# A two-helix minibinder against a MarR family regulator

One leucine stands out on the target, a DNA-binding MarR family transcriptional regulator: both helices of the starting 70-residue minibinder rest against it, as does the loop that precedes them.

Target sequence: MTTTDGDAMLDAVGAAFSRLRRGALLRVENPVPRKDMTRTLVLNLIEEGPESQRREVTVGVVAERLGVDPSVASRMVSDCIASGYLVRAASQRDGRRTVLELTAAGRAMLDRFRAHQRQAFEFITRDWSRGERMEFARLLLKYVDALAELRPDDADPGDDARPAGAGPGVAGRQSGMPAAAKLE

Starting binder: SGFTAKQARKILRQFKRMYLKMMSQMAKNGEDDEDFEDEMDQLHEFFSILISVLEEYIKFLEEEEEEEEE

That leucine is the target's L141. All structures and binding changes here come from computation, and none has been observed experimentally. Each step makes one or more swaps in the parent sequence, the best design so far, and is compared with it.

## Side chains along the two helices

Does M to F at position 18 weaken or strengthen the binder's grip?

Result: Neither; the predicted grip is essentially unchanged. In the first helix, methionine lies against the target's L147, whereas phenylalanine rests on R151. One contact replaces another, and the parent sequence stays.

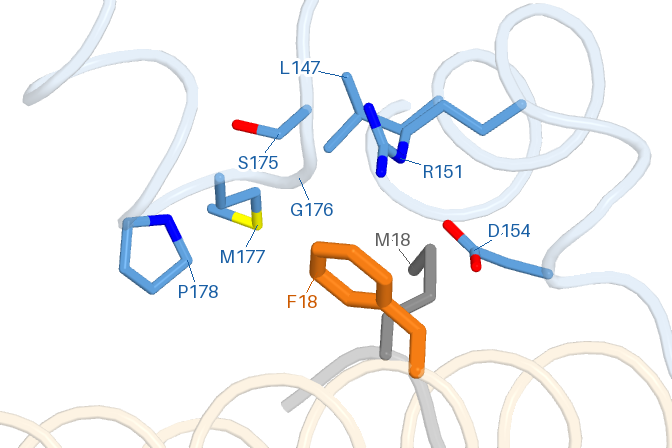
M to F at position 18 near the target's L147 and R151, with the old side chain gray, the new one orange and target residues blue. Dashes in these pictures mark polar contacts in a single prediction; the text counts only contacts that most of the models share.

Any binding penalty from F to Y at position 60?

Result: None is predicted, and no bonus either. Both rings, late in the second helix, touch the target's M134. The binder shifts, but the added hydroxyl finds no hydrogen-bond partner on the target. F60 stays.

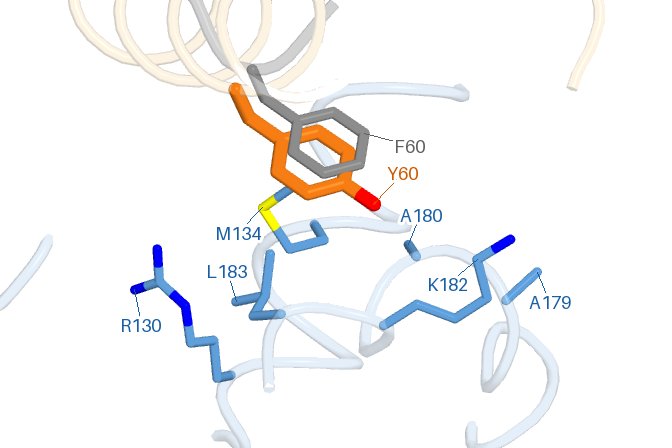
F to Y at position 60, with the target's R130 and M134.

True or false: D to Y at position 41 makes the binder weaker.

Result: False; its predicted binding barely shifts. This second-helix aspartate forms a salt bridge with the target's R34, while tyrosine leans on R34 and M37. Packing may compensate for the lost charge pair. The swap is not kept.

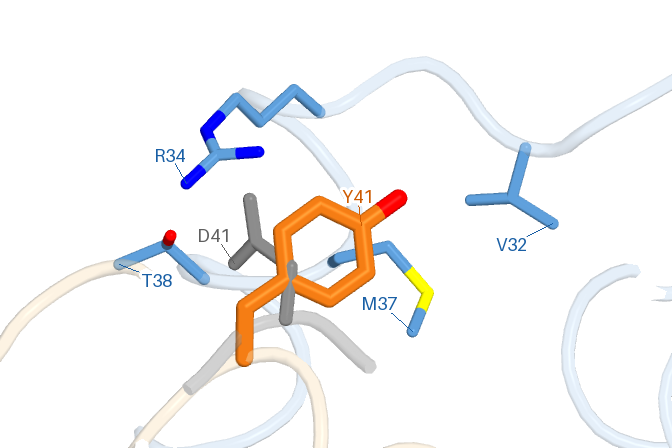
D to Y at position 41, with the target's R34, M37 and T38.

## The patch around the target's L141

Does Y to E at position 57 loosen or tighten the binder's hold?

Result: It greatly loosens the predicted hold. Tyrosine, on the second helix, spreads across the target's M134, A137, R138 and L141; glutamate reaches only A137. This largely nonpolar surface probably needs a broad cover that a smaller, charged side chain cannot supply. Y57 stays.

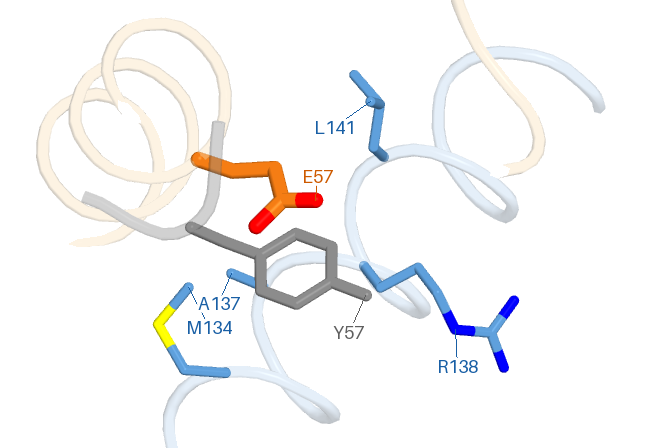
Y to E at position 57, with the target's M134, A137, R138 and L141.

Any penalty from combining F to W at position 3, M to E at position 18, E to K at position 45 and Y to I at position 57?

Result: Yes, a large predicted penalty, and the set is dropped. The original residues touch the target around L141, L147 and M37, but the variant cannot be placed reliably. Losing Y57 is a plausible cause, though any of the swaps could contribute.

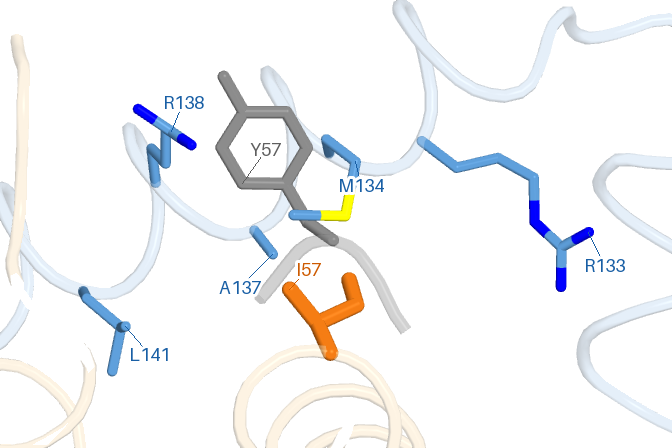
Y to I at position 57, with the target's M134, A137, R138 and L141.

True or false: I to L at position 11 with L to K at position 50 weakens binding.

Result: True; predicted binding is far weaker, with no dependable placement, so neither is kept. In the parent sequence, I11 meets the target's L141, V144 and D145, and L50 meets F136 and L140. Burying lysine's charge there is probably costly, but the swaps are not separated.

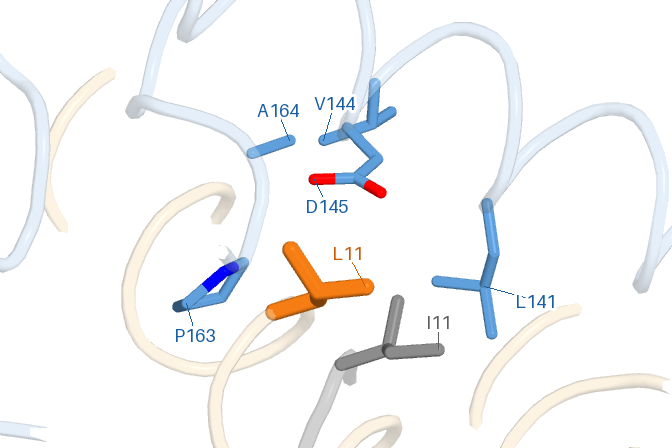
I to L at position 11, with the target's L141, V144 and D145.

## From the target's M37 across the central face

Does H to F at position 44 weaken or strengthen the grip?

Result: Neither, by prediction. Histidine, on the second helix, touches the target's M37 and L41 and hydrogen-bonds to the M37 backbone. Phenylalanine loses that bond but also reaches T40 and F113, apparently an even trade. H44 stays.

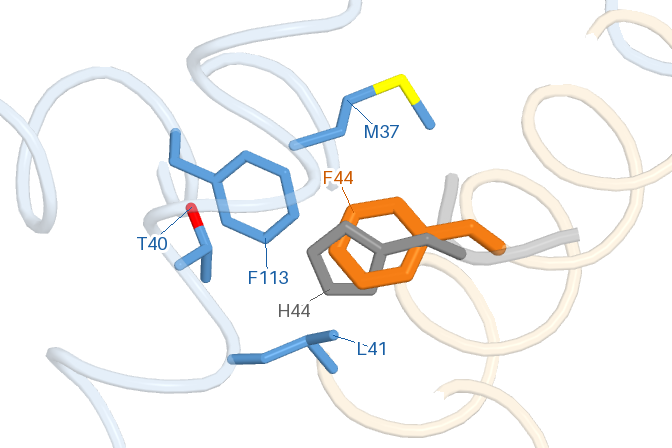
H to F at position 44, with the target's M37, T40, L41 and F113.

Any penalty from M to I at position 23 with D to I at position 41?

Result: None; the prediction is a bonus, and this becomes the parent sequence. In the first helix, I23 grazes the target's L66, where methionine has no lasting contact. I41 exchanges the salt bridge for packing on the target's R34 and M37. Tyrosine makes those same contacts without benefit, so they alone do not explain the gain.

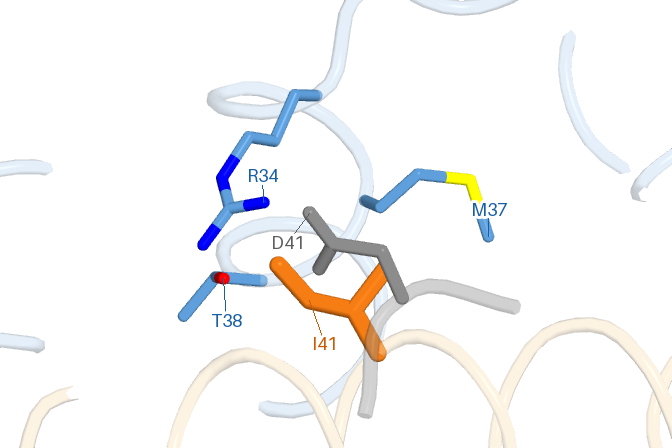
D to I at position 41, with the target's R34, M37 and T38.

True or false: Q to Y at position 25, M to W at position 40, L to W at position 50 and Y to D at position 57 together weaken binding.

Result: True; the variant is predicted to be far weaker, has no trustworthy placement and is dropped. The binder's Q25 has no regular target partner, but M40 sits against the target's T38, L41 and M76, and L50 against L140. Tryptophans may crowd those sites, and aspartate may repeat glutamate's problem at position 57.

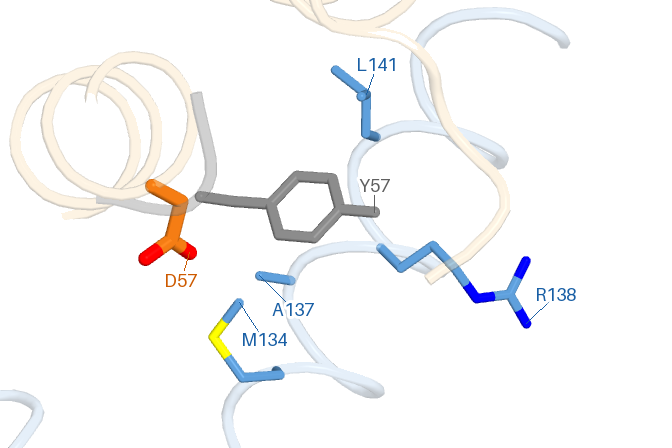
Y to D at position 57, laid onto the earlier design's pose, with the target's M134, A137, R138 and L141.

Do M to R at position 22 and E to D at position 45 loosen or tighten the hold?

Result: Neither; the modelled hold is about the same, and both are left behind. Arginine gives the first helix a new salt bridge to the target's D154 but approaches positively charged R151, so the effects may cancel. As the binder shifts, D45 keeps glutamate's contact with the target's M37 and adds hydrogen bonds to H116 and Q117.

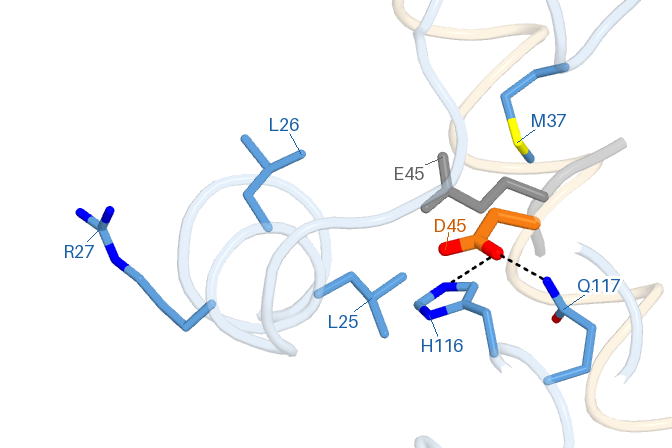
E to D at position 45, with the target's M37, H116 and Q117.

Any penalty from F to I at position 15 with I to E at position 49?

Result: Yes, a large one is predicted, and the pair is dropped. Position 15 still touches the target's V144. On the second helix, however, glutamate only skims the target's Q117, A120 and F121, where isoleucine nestles. The binder moves and loses first-helix contacts. Charge beside this greasy patch is a likely, though unisolated, cause.

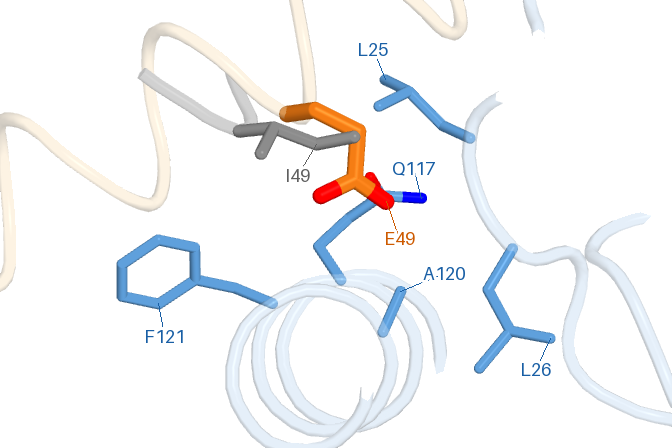
I to E at position 49, with the target's Q117, A120 and F121.

## The connecting loop and the second helix

True or false: E to Q at position 31 makes the binder weaker.

Result: False; it is predicted to become stronger, and Q31 joins the parent sequence. This loop glutamate sits near the target's D69, negative against negative. Neutral glutamine settles against V68 and D69 and hydrogen-bonds to the D69 backbone. It probably both relieves repulsion and anchors the loop.

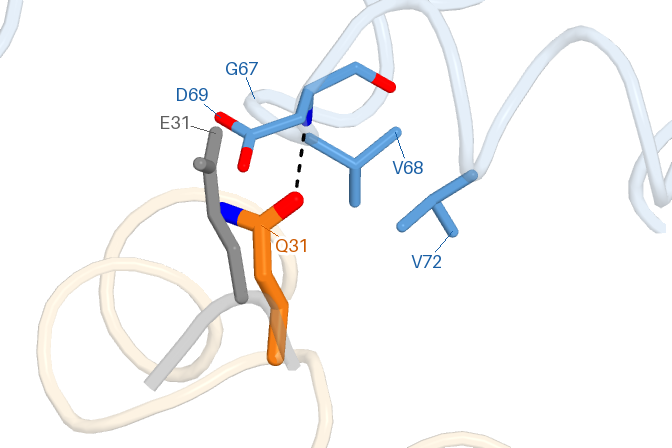
E to Q at position 31, with the target's G67, V68, D69 and V72.

Do E to K at position 37 and I to V at position 49 weaken or strengthen the grip?

Result: They weaken the predicted grip and are dropped. Lysine loses glutamate's faint contact with the target's R34 and T38, perhaps repelled by the arginine. The shorter valine keeps the target's Q117 and F121 but misses A120, and the binder shifts. Either swap could be responsible.

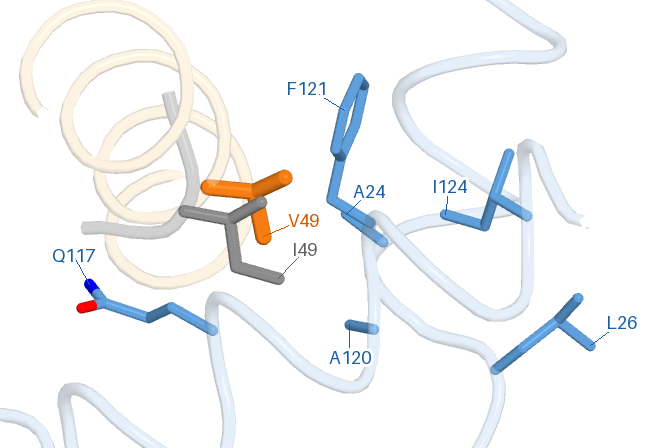
I to V at position 49, with the target's Q117, A120 and F121.

## Around the rim of the interface

Any penalty from F to Y at position 3, Q to K at position 14, S to Q at position 24 and S to Q at position 52?

Result: None; a bonus is predicted, and all enter the parent sequence. In the opening loop, Y3 retains the ring's packing on the target's L141, K142 and D145 and adds a hydrogen bond to D145. Position 14 still touches the target's A148. Longer than serine, Q24 hydrogen-bonds to the target's R65 backbone, and Q52 to R118. These bonds may all help, but none is tested alone.

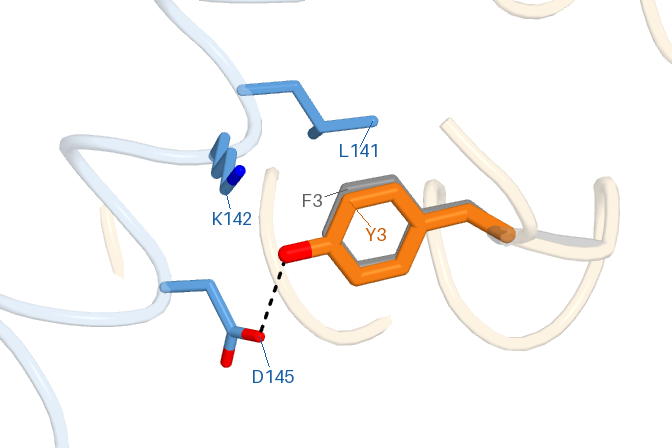
F to Y at position 3, with the target's L141, K142 and D145.

True or false: M to I at position 18 weakens binding.

Result: False; computed binding hardly moves. Both side chains touch the target's L147 and A148, suggesting that this spot accepts several nonpolar shapes. M18 stays.

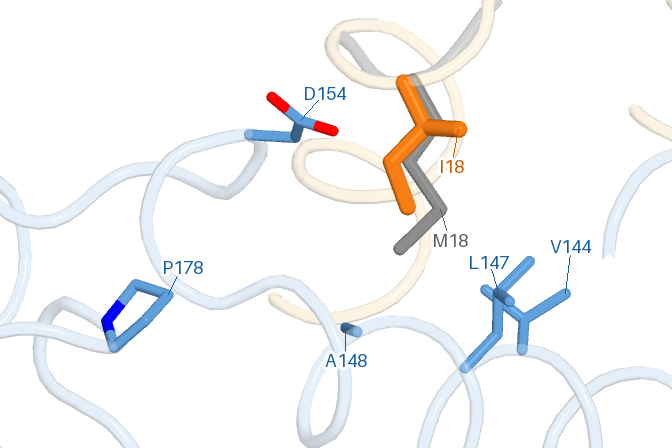
M to I at position 18, with the target's L147 and A148.

Does I to R at position 41 loosen or tighten the hold?

Result: Neither; the predicted hold is essentially unchanged. Arginine preserves the packing on the target's R34 and M37 despite bringing like charges together. Its flexible chain may let the charged tip reach water. I41 stays.

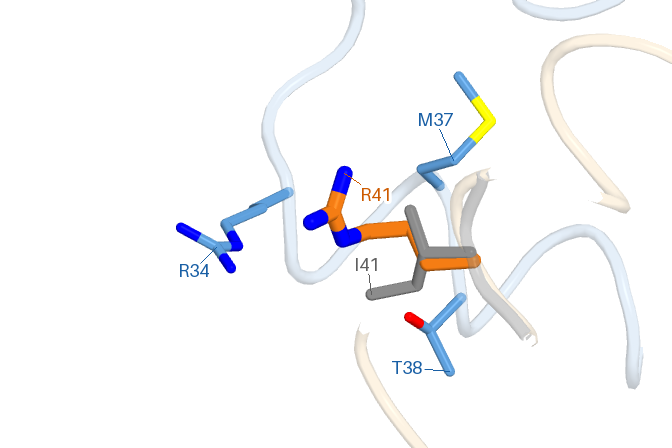
I to R at position 41, with the target's R34, M37 and T38.

Any penalty from Y to N at position 3, K to R at position 16, D to Y at position 38 and L to A at position 50?

Result: Yes, a predicted penalty, so none is kept. Of tyrosine's target contacts, N3 retains only L141, while A50 loses the target's F136 and just brushes L140. Position 16 keeps its salt bridge to the target's E48, but position 38 trades its bridge to R34 for packing. Reduced nonpolar coverage is a plausible cause.

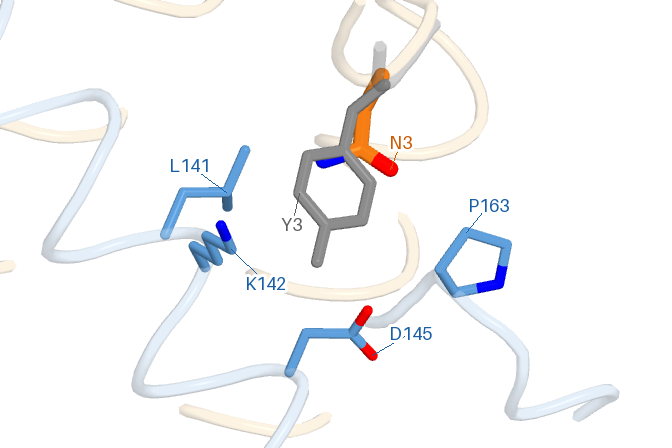
Y to N at position 3, with the target's L141, K142 and D145.

## The whole interface

The best design carries Y3, K14, I23, Q24, Q31, I41 and Q52. It is predicted to bind far better than the start, with a confidently modelled interface.

Final binder: SGYTAKQARKILRKFKRMYLKMIQQMAKNGQDDEDFEDEMIQLHEFFSILIQVLEEYIKFLEEEEEEEEE

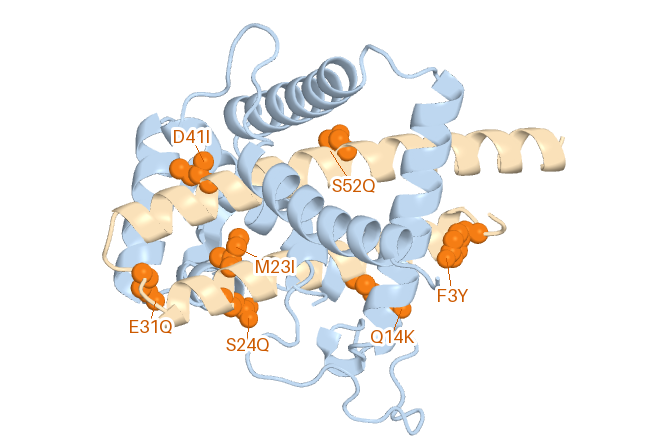
The final complex, with the target pale blue, the binder pale orange and side chains that differ from the start as orange spheres.

The predictions favor a nonpolar core over the target's F121, F136, A137, L140, L141 and V144, supplied by the binder's I11, F15, I49, L50, V53, L54 and Y57. The clearest case is position 57, where a broad aromatic ring is strongly preferred to glutamate. Positions 49 and 50 appear to need isoleucine- or leucine-sized side chains, although that evidence comes from combined swaps.

At the edges, the predictions favor a neutral hydrogen-bonding side chain at binder position 31 and, less certainly, tyrosine at position 3 and glutamines at positions 24 and 52. Positions 18, 41, 44 and 60 tolerate some variation. They argue against placing negative charge beside the target's D69 and against charging or shrinking the side chains of the core.